Nanobody design against a DUF4240 domain-containing protein

The target is a DUF4240 domain-containing protein from Actinomycetes, possibly a single domain of it: MVEAALPKFLGNLRSAGEGLSAQELTDLDRVVERKLYDIDRADVQAVTDGSDDGFLYARGFIVAMGRDFYTAVAEDPETAVPDAECERMCYFFAHLHHERHGAFPDTGSGISRESCSNPAGWPR

The starting binder is a nanobody of 125 residues: QVQLVESGGGLVQAGGSLRLACIASGRSLSGLFIAWFRQAPGKEREFVAAIFMLVGIPYYGESVKGRFTISRDNAKNTVYLQMNRLKPEDTAVYFCAAVHGLPRYISDPKEYSFWGQGTQVTVSS

In silico complex, binder last:
Amino acid sequence: MVEAALPKFLGNLRSAGEGLSAQELTDLDRVVERKLYDIDRADVQAVTDGSDDGFLYARGFIVAMGRDFYTAVAEDPETAVPDAECERMCYFFAHLHHERHGAFPDTGSGISRESCSNPAGWPR
Amino acid sequence: QVQLVESGGGLVQAGGSLRLACIASGRSLSGLFIAWFRQAPGKEREFVAAIFMLVGIPYYGESVKGRFTISRDNAKNTVYLQMNRLKPEDTAVYFCAAVHGLPRYISDPKEYSFWGQGTQVTVSS
């Protein structure tokens, strides 16, 4: 049921983004980037998807579901939905920025969206 | 360190098809943004197509849109460029290029850190 609503949600998000400036799109992309990074954790991967690409897409789903669900998963990874993915969320605003402005945004963050890139989330 | 090796170039008649491959080796290959550029004699390098390995989204230069298709095979760390309805104007050395993450400007060769040696494509009339 939640996954069935994702295409409509993403369509609405795209429509809402139509009027945003390059800076506003960059700011939104930075928010998504940080949210993906903060749940790049071994305990979250353990209950979602073990592959590098699959885990990124699982994190995309958690971000797409909104603040309450995101916070619940961040506090208790067992809240996550196994096998749920949203690839489109992972770079959504980056792609919209590129479509509108001919370039990808520079978030200036210095972090990566790749799985296992957040040192705090992966024990040695 | 990332190394890129192109293959599949050759001589083909106008209207024909050719498929190029770019094989990546090294580290952090899933995070690469991989592009094809081409250079005809006496001309600057021209962007052809690109794909982001992590999410598979393709990008095309205006002159090849609708005729060329870029695809990826992450298991083989390989990018393919299917070139259909080839024209003599497509004659060039085709280079594979890559960078970690997203380039600011996809069509700017200066955004790319790693380059292959190139493969010749010749389209006869």

Numbering runs sequentially along each chain, without an antibody scheme. All structures here are models, and every verdict on binding is a prediction drawn from them, not a measurement.

The nanobody's CDR2 lies across a largely helical surface: F52, L54, V55, I57 and Y59 together cover the target's L56, Y57, E87, Y91, H95 and H98. The binder's F33 in CDR1 and L102 and I106 in CDR3 gather around the target's loop residue F104, while framework N74 hydrogen-bonds to the target's D53. This design is the initial running best.

What does G31Q+R104V do? The binder's G31 in CDR1 only grazes the target's E114, while R104 in CDR3 forms a salt bridge with the target's D106 and a backbone hydrogen bond with its F104. The predicted effect is negative, and the model finds no reliable placement. Valine cannot form the salt bridge and glutamine adds bulk where there was no side chain, so either could be responsible.

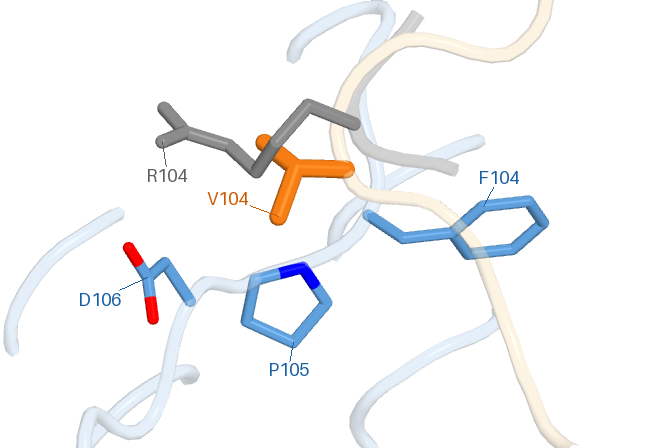
R104V near the target's F104, P105 and D106, with the old side chain in gray, the new one in orange and target residues in blue. Only one of the repeated predictions is pictured each time, with dashes for its possible hydrogen bonds; some don't hold up in repeat predictions, and the text doesn't count them.

How does F52H fare on its own? The binder's F52 in CDR2 rests against the target's Y91. Computed binding goes down, and the binding position becomes uncertain. Histidine keeps a ring but is smaller and more polar, which may suit the tyrosine's surface less well.

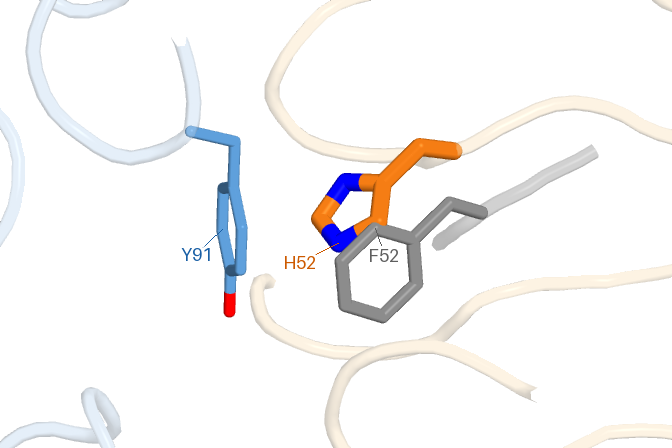
F52H beside the target's Y91.

What happens with F52M+P103Y? This again replaces the ring against the target's Y91, along with a CDR3 proline that brushes the target's F104. The design is a poorer predicted binder, with no dependable pose to inspect. Losing proline may loosen the loop, or flexible methionine may fit less well; the pair cannot tell us which.

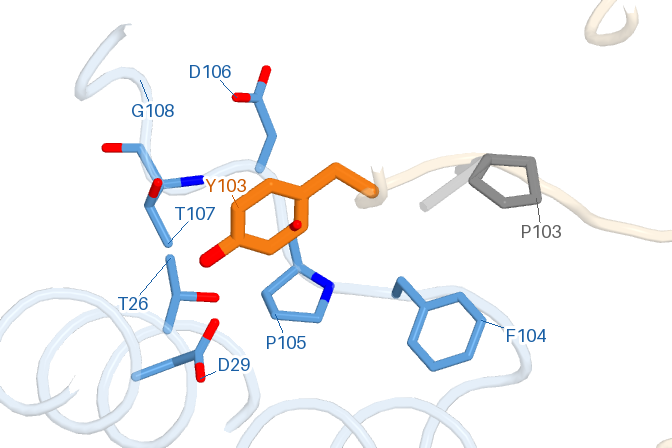
P103Y, overlaid on the earlier pose, near the target's F104, P105 and D106.

What follows from S30R+Y59F? The binder's S30 in CDR1 has no lasting contact, while Y59 in CDR2 hydrogen-bonds to the target's H95 and lies against H98 and F104. The result is a predicted gain, and this design becomes the running best. R30 forms a salt bridge with the target's D53, and F59 gives up the hydrogen bond but nestles against all the same residues. The binder's framework R72 also pairs with the target's E87, while R104 no longer rests on D106. Better charge pairing is a plausible reason, though neither mutation is isolated.

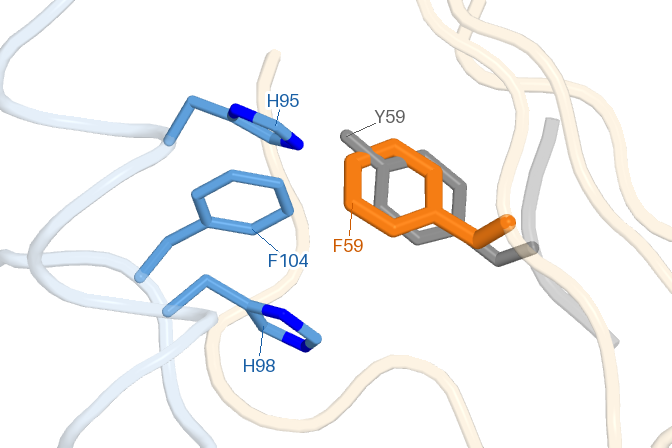
Y59F among the target's H95, H98 and F104.

What is the effect of E111Q? The binder's E111 lies in CDR3 and makes no regular contact with the target. The mutation is predicted to be advantageous and joins the running best. Q111 makes no regular contact either, so contacts do not explain the result. Removing a negative charge might help near a site with several acidic residues.

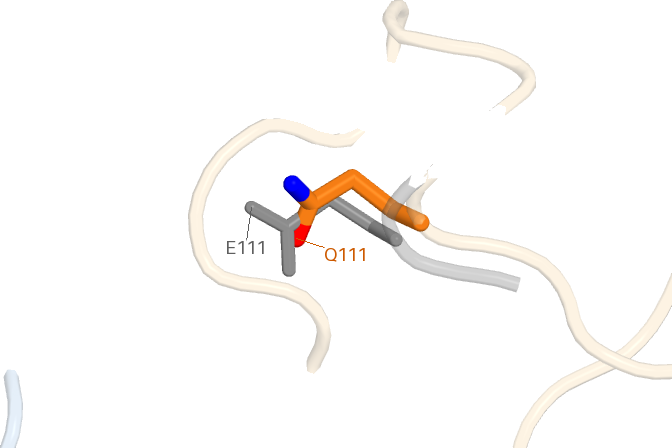
E111Q, with no target residue close enough to be drawn.

How does R30F+G56Y+R104Q compare? The binder's R30 pairs with the target's D53, G56 in CDR2 skims E87, and R104 bonds through its backbone to the target's F104. Computed binding goes down sharply, and no trustworthy arrangement emerges. The design removes positive charges and puts a bulky ring in place of glycine, any of which could disturb the fit.

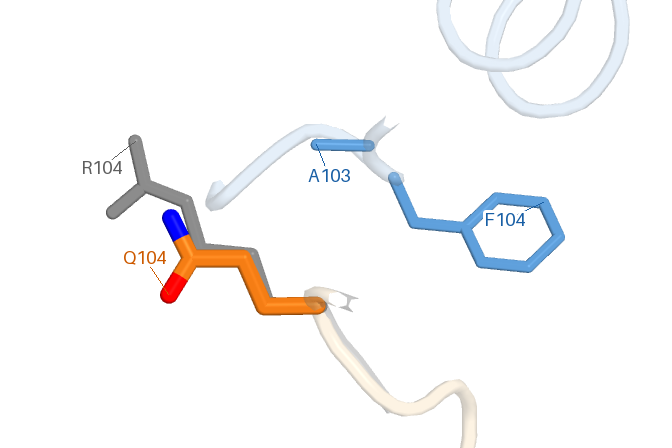
R104Q, overlaid on the earlier pose, beside the target's A103 and F104.

What comes of R30S+L54R+F59Y? It restores the starting residues at 30, which pairs with the target's D53, and at 59, which lies against H95, H98 and F104. It also replaces CDR2's L54, which touches the target's L56, Y91 and E114 and bonds through its backbone to Y57. The predicted loss is large. R54 forms salt bridges with D53 and E114, and Y59 regains its bond to H95. However, the binder's positions 54 and 55 leave Y91, and R30, R72 and N74 no longer supply their polar links. New salt bridges apparently cannot make up for all this.

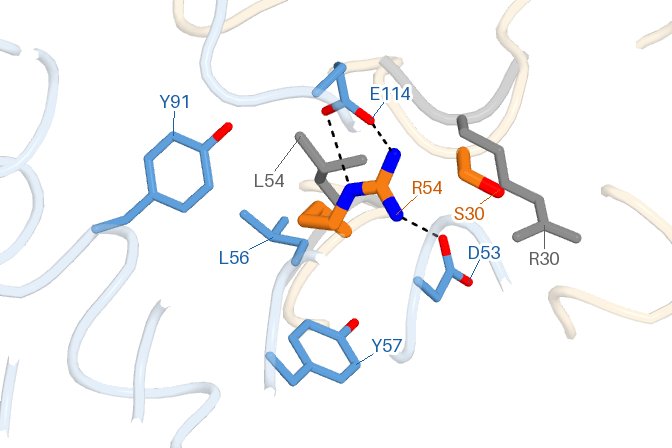
L54R and R30S near the target's D53, L56, Y57, Y91 and E114.

What about L54H+I57L+Y105W? The binder's L54 sits among the target's L56, Y57, Y91 and E114, I57 in CDR2 touches H95, and Y105 in CDR3 touches A103. The predicted effect is positive, and all three mutations enter the running best. H54 keeps leucine's neighbours and hydrogen-bonds to Y57 and E114, while L57 and W105 keep their predecessors' partners. The binder's V55 trades E87 for H95, F59 leaves H95, and R72 loses its salt bridge. A ring that both packs and hydrogen-bonds may suit this partly polar patch, though the credit is shared.

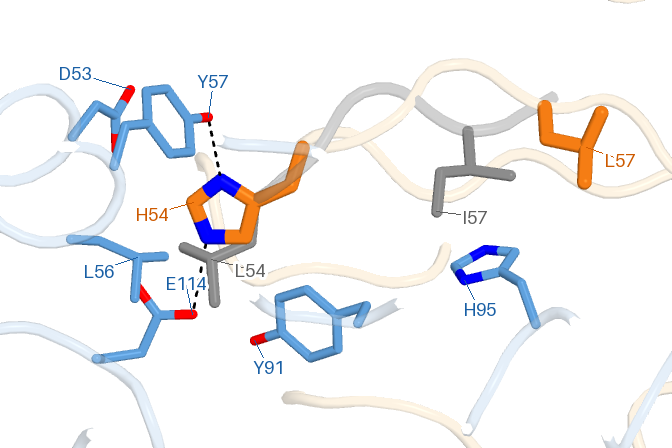
L54H and I57L near the target's L56, Y57, Y91, H95 and E114.

Where does H54P+L57I lead? The binder's H54 contacts the target's L56 and Y91 and hydrogen-bonds to Y57 and E114, while L57 leans on H95. This pair is predicted to be damaging. I57 still reaches H95, but P54 retains only a backbone bond to Y57 and contact with E114. Proline is short and has no polar side chain, so it probably fills the site less well.

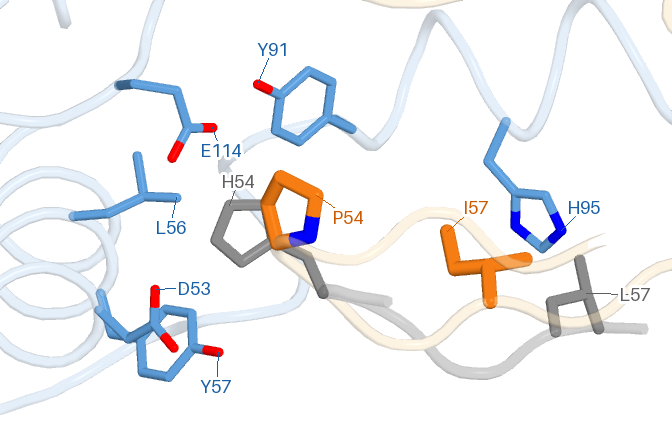
H54P and L57I near the target's L56, Y57, Y91, H95 and E114.

How does F52H+L57I turn out? In the running best, F52 meets the target's Y91 and L57 meets its H95. The pair is predicted to be tolerated, with about the same computed binding, and is not carried forward. Both contacts persist, H52 adds a hydrogen bond to H95, and the binder's F59 touches H95 again. These additions may offset the loss of the more hydrophobic ring.

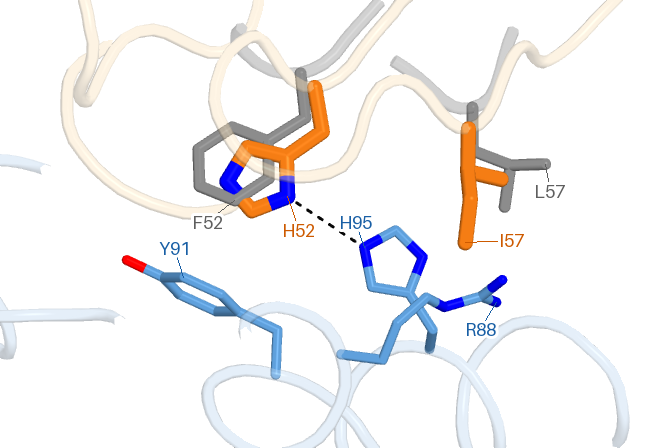
F52H and L57I near the target's R88, Y91 and H95.

What does F52H+H54P bring? Both binder residues lie against the target's Y91, and H54 also touches L56 and bonds to Y57 and E114. The design is a much poorer predicted binder. H52 and P54 both reach Y91, but H52 makes no bond to H95, and position 54 loses L56 and E114 while holding Y57 through its backbone. Weakening neighbouring positions together may leave CDR2 poorly supported.

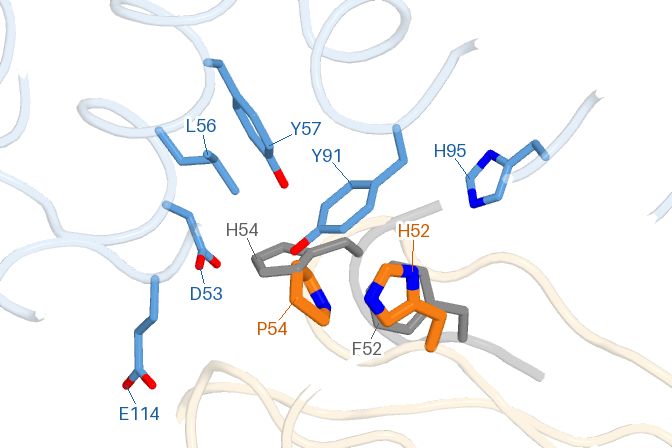
H54P and F52H near the target's L56, Y57, Y91, H95 and E114.

What does F52H do alone in the present running best? The phenylalanine still rests on the target's Y91. Computed binding goes down. H52 keeps that contact but forms no bond to H95. Comparison with the preceding designs suggests that L57I compensates for this mutation, whereas H54P adds to its cost.

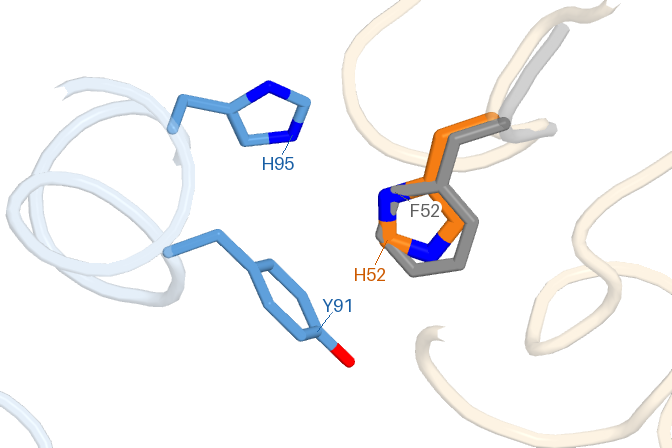
F52H near the target's Y91 and H95.

How does F52L+L57S perform? The binder's F52 and L57 make nonpolar contacts with the target's Y91 and H95, respectively. The predicted gain is large, making this the running best. L52 stays against Y91, and S57 both touches and hydrogen-bonds to H95. The binder's H54 now bonds to Y91 and holds Y57 only through its backbone, while V55 regains E87. Smaller side chains may let CDR2 settle more closely, with serine suiting the polar histidine, but their separate contributions are unknown.

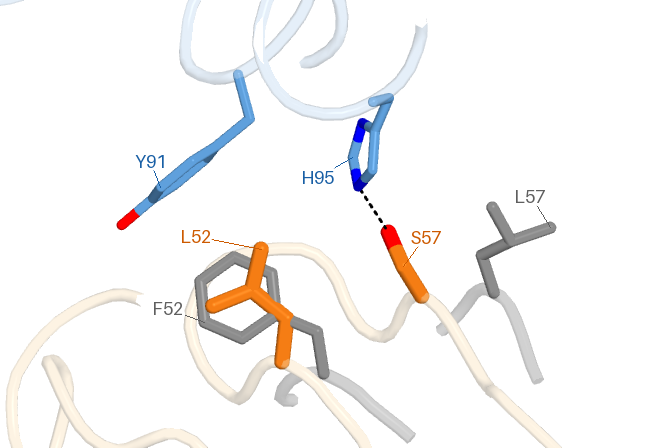
F52L and L57S beside the target's Y91 and H95.

What results from H54P+V55F? The binder's H54 touches the target's L56 and E114 and bonds to Y57 and Y91, while neighbouring V55 lies against E87 and Y91. The predicted effect is strongly negative. F55 extends to H95, but P54 loses L56, Y91 and E114, and the binder's R30 switches its salt bridge from the target's D53 to D52. Proline again seems a poor substitute, although the bulkier F55 may also displace the loop.

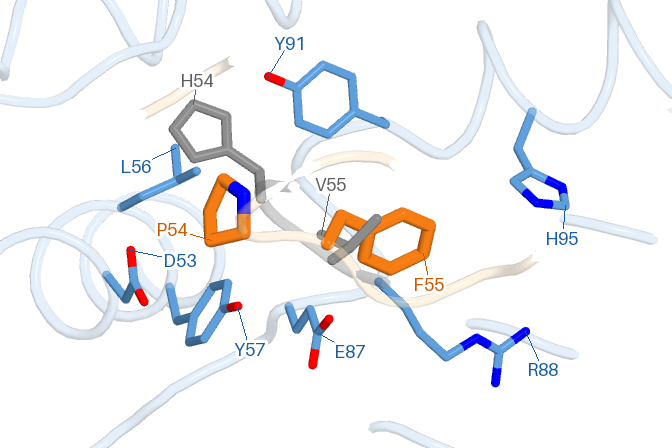
H54P and V55F near the target's D53, L56, Y57, E87, Y91 and H95.

What happens with R30E+S57T? The binder's R30 pairs with the target's D53 and touches E114, while S57 hydrogen-bonds to H95. The combination is predicted to be very damaging, and the model cannot place it with confidence. Repulsion between glutamate and the target's acidic residues is a likely cause, though threonine's extra methyl group could contribute.

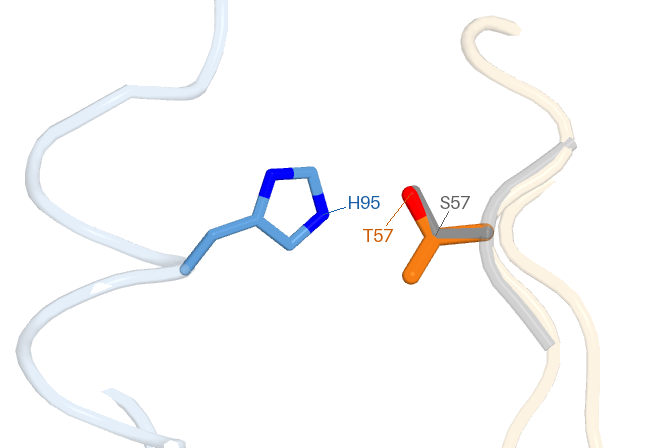
S57T, overlaid on the earlier pose, beside the target's H95.

How does S28A+G31Q+L52V fare? The binder's S28 and G31 in CDR1 just brush the target's E114, and L52 rests against Y91. Computed binding falls steeply. A28 and Q31 remain at the fringe, with Q31 also grazing the target's S112, and V52 still meets Y91. These contacts offer little explanation; valine may be too short, or the loop may need glycine's flexibility.

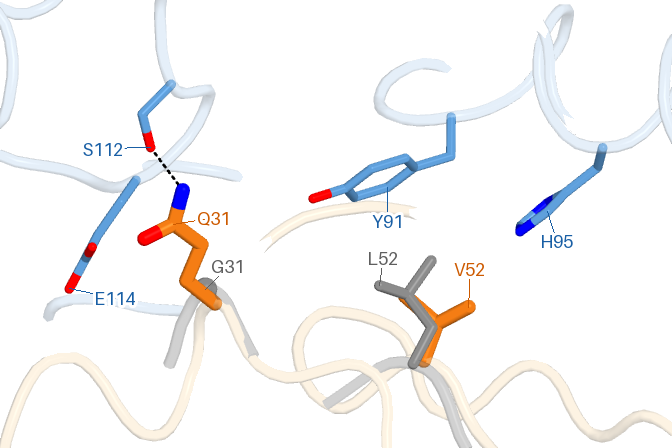
G31Q and L52V near the target's Y91, H95, S112 and E114.

The best design overall carries S30R+F52L+L54H+I57S+Y59F+Y105W+E111Q. It has a confidently modelled interface and is a far better predicted binder than the start. Its sequence is: QVQLVESGGGLVQAGGSLRLACIASGRSLRGLFIAWFRQAPGKEREFVAAILMHVGSPFYGESVKGRFTISRDNAKNTVYLQMNRLKPEDTAVYFCAAVHGLPRWISDPKQYSFWGQGTQVTVSS

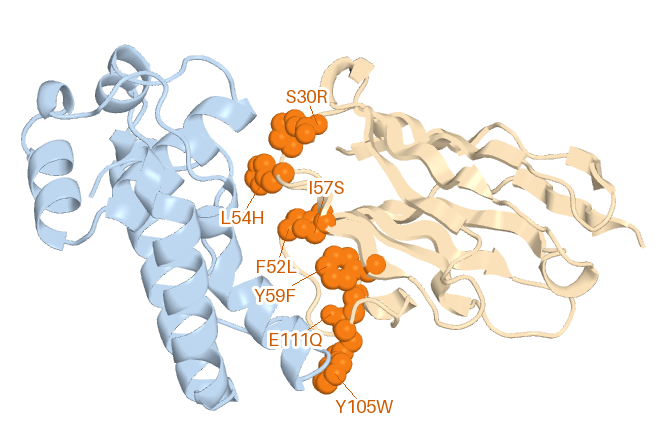
The final complex, with the target in pale blue, the binder in pale orange and side chains that differ from the start as orange spheres.

The predictions favor a binder whose CDR2 fits closely around the target's Y91 and H95. That means hydrophobic leucine at 52 paired with small, hydrogen-bonding serine at 57, valine at 55, and histidine at 54 to combine packing with polar bonds among the target's L56, Y57, Y91 and E114. They also favor arginine at 30 opposite the target's D53, and neutral glutamine over glutamate at 111. The binder's F33, F59, L102 and I106 give the target's F104 hydrophobic surroundings, with R104 bonding to its backbone and W105 against the target's A103.

The predictions argue against histidine alone at 52, proline or arginine at 54, acid at 30, and replacing G31, G56, P103 or R104. Apart from histidine at 52, these warnings come from combined mutations, so they are less certain for any one position.